# Reviewing nanobody substitutions against a probable subtilase-type protease inhibitor

The starting design is a 113-residue nanobody (VHH) that meets its target, a probable subtilase-type protease inhibitor, mainly through CDR2. All structures and binding changes described here are a model's predictions, and none has been observed experimentally.

Target sequence, possibly a single domain: MLRRSAAISAATLLCLAGAAGTAEAGSTSLYAPSAVVLSVGKGTDSGAFTVLRAATLSCMPGPSGTHPAPKAACAELKAGFAGGGFEGLLASPNPDRACPQHFDPVTVTLDGVWEGTRTSWQYTFSNACVMGVTLNGGEAFAF

Starting nanobody: QVQLQESGGGLVQPGGSLRLSCAASGTTISINLMGWYRQAPGKERELVASISFFGFLRYAESVEGRFTISRDNVKNTLYLQMNSLKPEDTAMYYCRDWDTDSWGQGTQVTVSS

Backbone model:
Amino acid sequence: MLRRSAAISAATLLCLAGAAGTAEAGSTSLYAPSAVVLSVGKGTDSGAFTVLRAATLSCMPGPSGTHPAPKAACAELKAGFAGGGFEGLLASPNPDRACPQHFDPVTVTLDGVWEGTRTSWQYTFSNACVMGVTLNGGEAFAF
Amino acid sequence: QVQLQESGGGLVQPGGSLRLSCAASGTTISINLMGWYRQAPGKERELVASISFFGFLRYAESVEGRFTISRDNVKNTLYLQMNSLKPEDTAMYYCRDWDTDSWGQGTQVTVSS
């Protein structure tokens, strides 16, 4: 009896697809929201991770949130966003600063919505000195 | 109950140096986001420099390379070393603790032209 449901399902699927399409088109805002929770903590992205500091940041609508500098943080995140992530924040490390090589990992996280898309991004540094060198005075995680 | 007390301001010639201090009580600056703001007459208060929990340093573009923020966790004191001072650095300088949303009373820095 696997054969009995195929024809009715096709017609129902078209109606659901049309409703989903009209809901997306009809309710789509003129701006895509960008609102995230940023965190900094000890540990790795795949292991034990203890959040030590966190801030909320709304960039659209915004800039606002508990972040100490929402305007500058939003500008930095916008400039650093590429390919579905925030690797642009890592692109300009300080070439003049050396760090010790011990492993005491620090992880930054970003979770929420960015430009209308659910977004989860994180990066682990081998220690706090490496985090400082790599982020190079960046605003987003300087809380 | 939180107290932030600035000192070290004064009158200095262009190209000179000053070191501001912010002695803190009722808060632990080693774990807080701490910073310096300044306000010139008729202008908005602006961030000059900050130091985060993990020791991240941030500077306003106008002072980068000339000013250095630091802290002494034993003395619970925040510092701003200001070098190569310019007349446009003339302002009241305020210490801030973001974690407690606390401000000092300010210390005047005047750079004579």

Residues are numbered sequentially along each chain, without an antibody numbering scheme. In the binder's CDR2, F53 lies against the target's L52 and R53, and F54 covers the target's strand residues V40, L52 and V106. Binder F56 reaches target M131, G132, L135, F141 and A142, while binder S52 meets target A142 and F143. Binder R58 forms a salt bridge with target E139.

From CDR1 and CDR3, the binder's L33 and W98 rest on target P68. Target R53 makes a backbone hydrogen bond with binder I31 and a salt bridge with binder D99. Each variant is built on and compared with the baseline, the best design up to that point.

## R58→Y

R58→Y in CDR2 is predicted to impair binding. The arginine lies along target E139 and A142 and pairs with the glutamate's charge. Tyrosine replaces it with a rigid, neutral ring that may fit these loops poorly, though the variant has no reliable pose to confirm this.

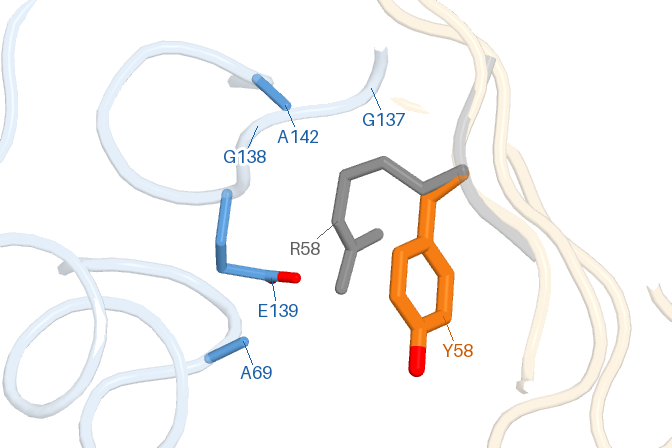
R58→Y overlaid on the earlier design's pose near target A69, E139 and A142, with the old side chain gray, the new one orange and target residues blue. In every panel, a dashed line is a polar contact in that particular model; the text goes by what most predictions agree on, which may be fewer bonds.

## F53→K

The CDR2 substitution F53→K is inferior by the score. Phenylalanine offers a flat, nonpolar face to target L52 and R53. The model cannot place the lysine variant with confidence, but losing that face and bringing a positive charge near an arginine are both plausible costs.

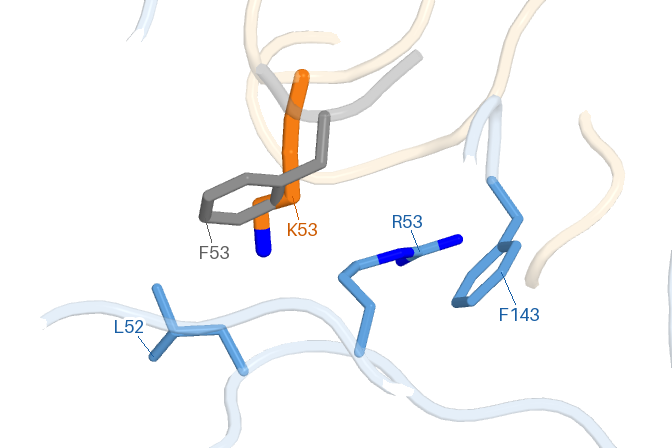
F53→K overlaid on the earlier design's pose, beside target L52, R53 and F143.

## L33→N

In CDR1, L33→N is predicted to impair binding. Leucine rests on the ring of target P68, which offers little to a polar amide. The variant's placement is uncertain, so a need for nonpolar contact here is an inference.

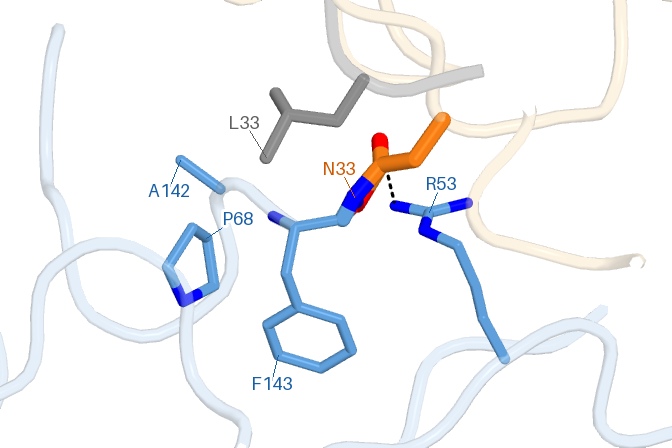
L33→N with target R53, P68, A142 and F143.

## F54→L

F54→L in CDR2 leaves the design inferior by the score, and no dependable pose emerges. The phenylalanine spans target V40, L52 and V106. Leucine remains hydrophobic but may cover too little of that patch in this particular design.

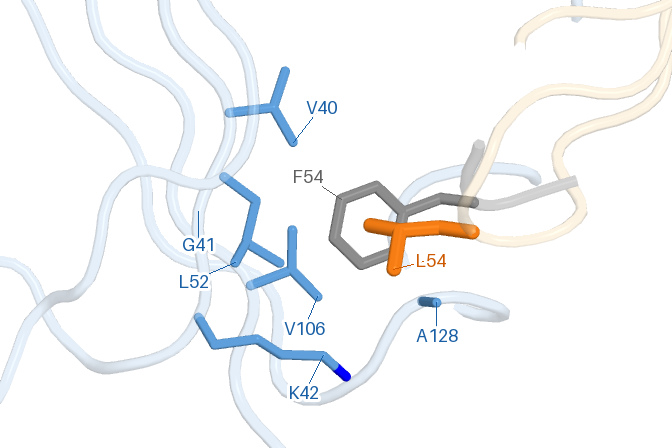
F54→L among target V40, K42, L52, V106 and A128.

## L33→M, F54→V and R58→K

Together, L33→M, F54→V and R58→K are predicted to impair binding. They put a more flexible chain where leucine meets target P68, shrink the group over target V40 and V106, and shorten the partner of target E139. With three changes and no trustworthy pose, the loss cannot be assigned to any one. The starting design remains the baseline.

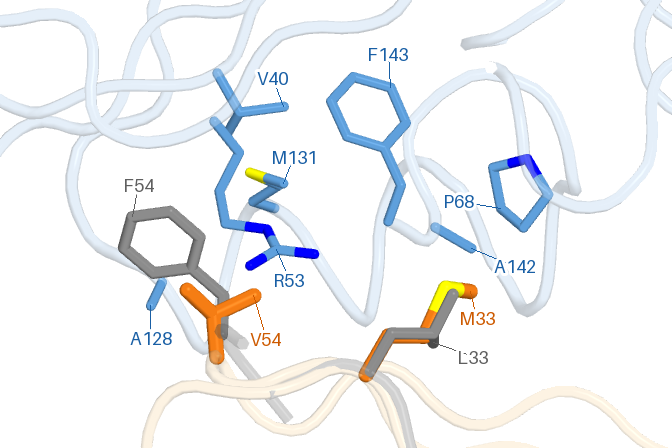
F54→V and L33→M overlaid on the earlier design's pose, near target V40, P68, M131 and F143.

## R58→I

R58→I is superior by the score and becomes the baseline. The salt bridge disappears, yet isoleucine still touches target E139 and A142 and adds P68 and A69. Elsewhere, binder F56 loses contact with target L135 and F141.

A compact, branched hydrocarbon seems to suit the space between these target loops better than arginine or tyrosine. An exposed salt bridge competes with water, so close nonpolar contact can be worth more.

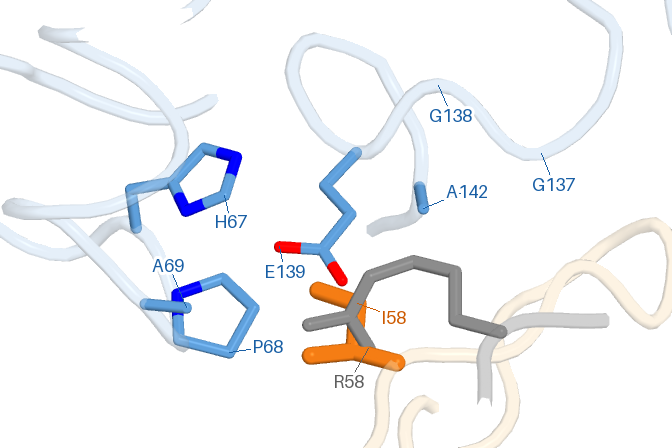
R58→I with target P68, A69, E139 and A142.

## S52→A, F54→Q and F56→M

The CDR2 combination S52→A, F54→Q and F56→M is far inferior by the score. In the baseline, S52 meets target A142 and F143, F54 now covers target V40, K42, V106 and A128, and F56 lies on target M131, G132 and A142. Removing a hydroxyl and two rings probably strips away much of this fit, although the unresolved pose leaves the individual effects unknown.

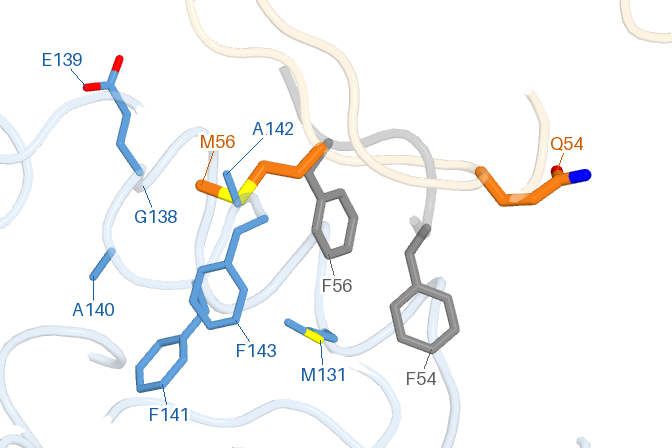
F54→Q and F56→M overlaid on the earlier design's pose, with target M131, E139, F141, A142 and F143.

## F54→L and L57→N

Pairing F54→L with L57→N in CDR2 is predicted to improve binding, and both carry forward. The contacts do not explain the gain. Leucine only grazes target V40 and V106, where phenylalanine made fuller contact, and binder position 57 merely brushes target A142 before and after.

F54→L alone was unfavorable in the starting design. Its effect may depend on I58 or N57, or the asparagine may supply the gain. This variant cannot separate those possibilities.

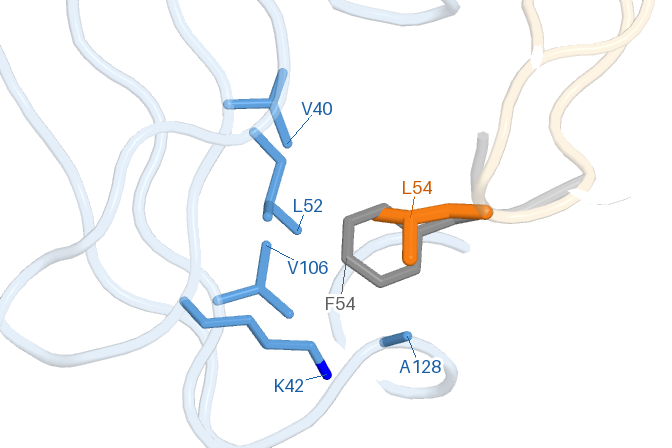
F54→L beside target V40, K42, L52, V106 and A128.

## L33→F, L54→F and F56→W

L33→F, L54→F and F56→W are jointly predicted to impair binding by a wide margin. In the baseline, L33 meets target P68 and F143, L54 skims target V40 and V106, and F56 contacts target M131, G132 and A142. All three side chains grow, which could demand a shift in how the binder sits, but the model settles on no convincing arrangement.

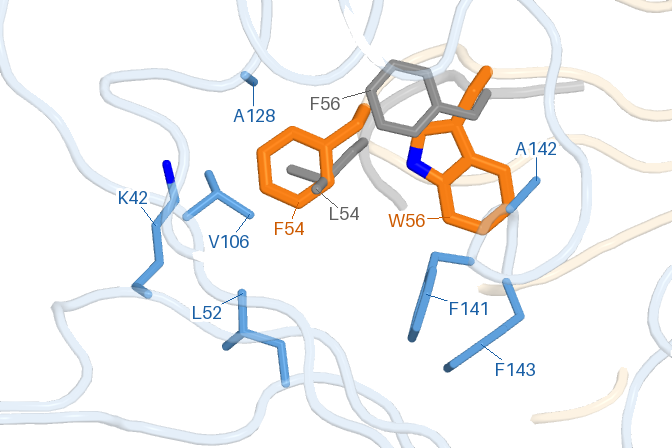
F56→W and L54→F overlaid on the earlier design's pose, near target K42, V106, A128, F141 and A142.

## I31→D

I31→D in CDR1 is superior by the score and joins the baseline. Both residues make a backbone hydrogen bond with target R53, so no new contact accounts for the result. A negative charge near that arginine may help, as may removing a hydrophobic side chain that does little packing.

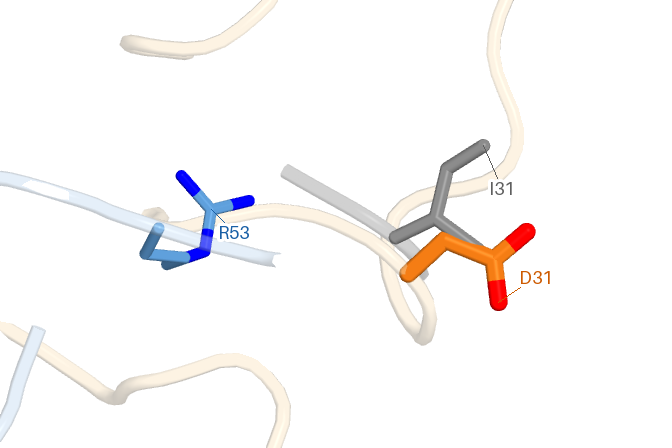
I31→D next to target R53.

## S50→G, L54→P and Y59→L

With S50→G, L54→P and Y59→L in CDR2, the design is far inferior by the score. The original residues make only glancing contacts: S50 with target P68, L54 with target V40, V106, A128 and M131, and Y59 with target E139. Glycine loosens a backbone and proline constrains it, so a distorted CDR2 is a reasonable suspect, though no reliable pose is available to check.

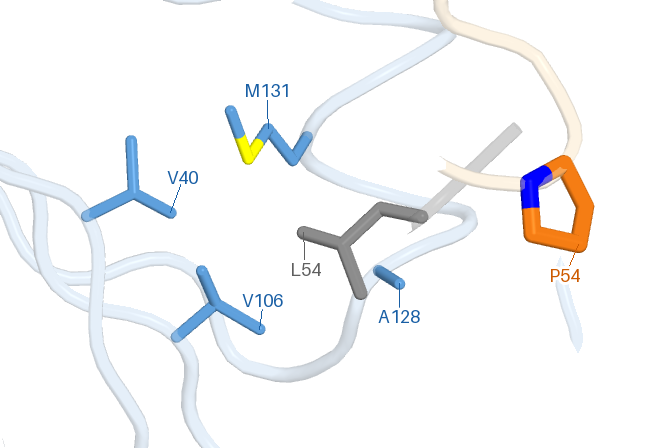
L54→P overlaid on the earlier design's pose, with target V40, V106, A128 and M131.

## L54→F

On its own, L54→F is predicted to impair binding. The ring turns a light touch into firmer contact with target V40, V106 and A128 and reaches K42. However, binder L47 loses target P68, and binder F53 loses target V40. Better local packing appears to cost fit elsewhere, and L54 stays in the baseline.

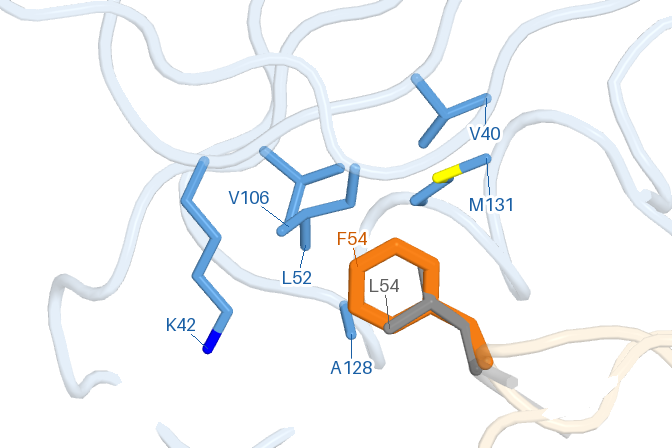
L54→F among target V40, K42, V106, A128 and M131.

## L33→F, L54→F and F56→W with D31 present

Applied to the current baseline, L33→F, L54→F and F56→W are superior by the score, and all three are kept. F33 retains target P68 and F143 and adds A142. F54 sits firmly on target V40, V106, A128 and M131, which leucine only skimmed. W56 keeps target G132 but trades M131 and A142 for R97 and C129. Glycine leaves room for a broad ring to lie against the helix, and arginine can be a good neighbor for an indole.

The wider interface shifts too. In the binder's framework, Y37 gains a hydrogen bond to the backbone of target P68, and L47 moves from target P68 to A69. Binder I58 adds target G137, while binder S52 loses target F143 and binder D31 loses its hydrogen bond with target R53.

The same trio fared far worse when position 31 was isoleucine, the only difference between the two variants. The predicted benefit therefore depends on D31, though the contacts do not show why, and no single ring can take the credit.

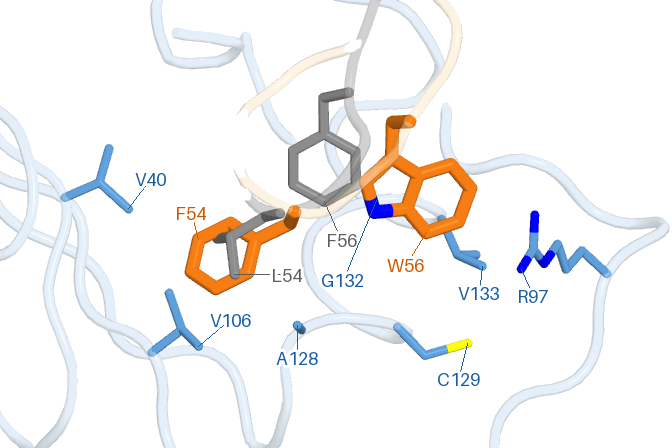
F56→W and L54→F with target V40, R97, V106, A128, C129 and G132.

## F53→W and D99→S

F53→W in CDR2 with D99→S in CDR3 is predicted to impair binding severely. Both positions engage target R53, with F53 lying against it and target L52, and D99 forming the salt bridge. The larger ring may crowd the strand, and serine cannot pair with the charge. The pose is uncertain, and either change could be responsible.

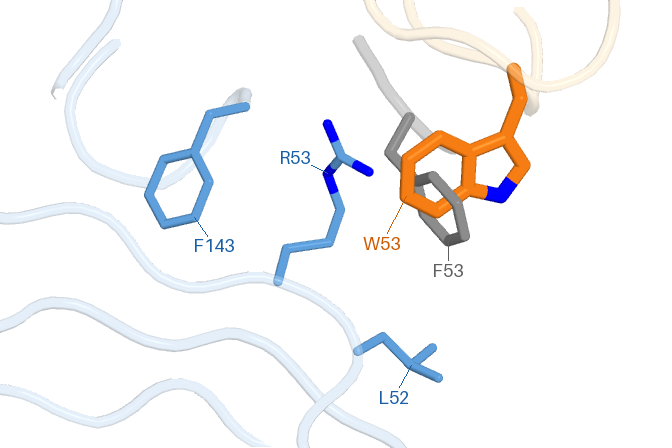
F53→W overlaid on the earlier design's pose, beside target L52, R53 and F143.

## W56→L

W56→L in CDR2 is far inferior by the score and yields no credible pose. Tryptophan spans target R97, C129 and G132, and leucine probably lacks the reach and flat surface to do so. This single substitution shows how much the baseline's prediction relies on W56.

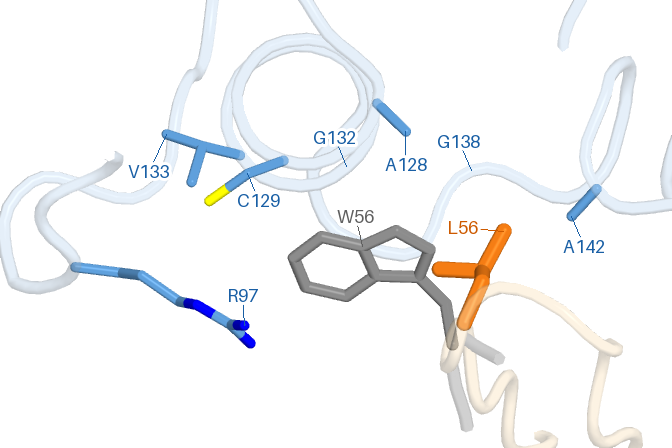
W56→L overlaid on the earlier design's pose, near target R97, C129 and G132.

## The resulting design and what the target favors

The best design carries I31→D, L33→F, F56→W, L57→N and R58→I, with phenylalanine restored at position 54. It is far superior to the start by the score, and its interface is predicted with confidence.

Final nanobody: QVQLQESGGGLVQPGGSLRLSCAASGTTISDNFMGWYRQAPGKERELVASISFFGWNIYAESVEGRFTISRDNVKNTLYLQMNSLKPEDTAMYYCRDWDTDSWGQGTQVTVSS

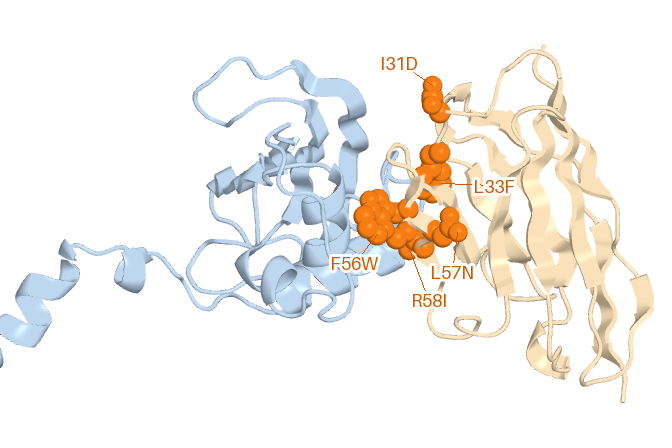
The whole final complex, with the target pale blue, the binder pale orange and side chains that differ from the start as orange spheres.

The predictions favor a largely aromatic binder face: F33 on target P68, A142 and F143, F53 on target L52 and R53, F54 over target V40, V106, A128 and M131, and W56 across target R97, C129 and G132. Binder W98, never varied, contacts target R53, A55, T66, P68 and F143 and hydrogen-bonds to the T66 backbone. At binder position 58, compact, nonpolar isoleucine is preferred to a salt bridge with target E139. Near target R53, acidic residues look suitable, with D31 favored and D99 supplying a salt bridge that was never tested alone.

The predictions argue against asparagine at binder position 33, lysine at 53, tyrosine at 58 and leucine in place of W56. They also caution against judging a side chain apart from its neighbors, since the choice between leucine and phenylalanine at 54 varies with context, and the three larger rings are favored together only with D31 present.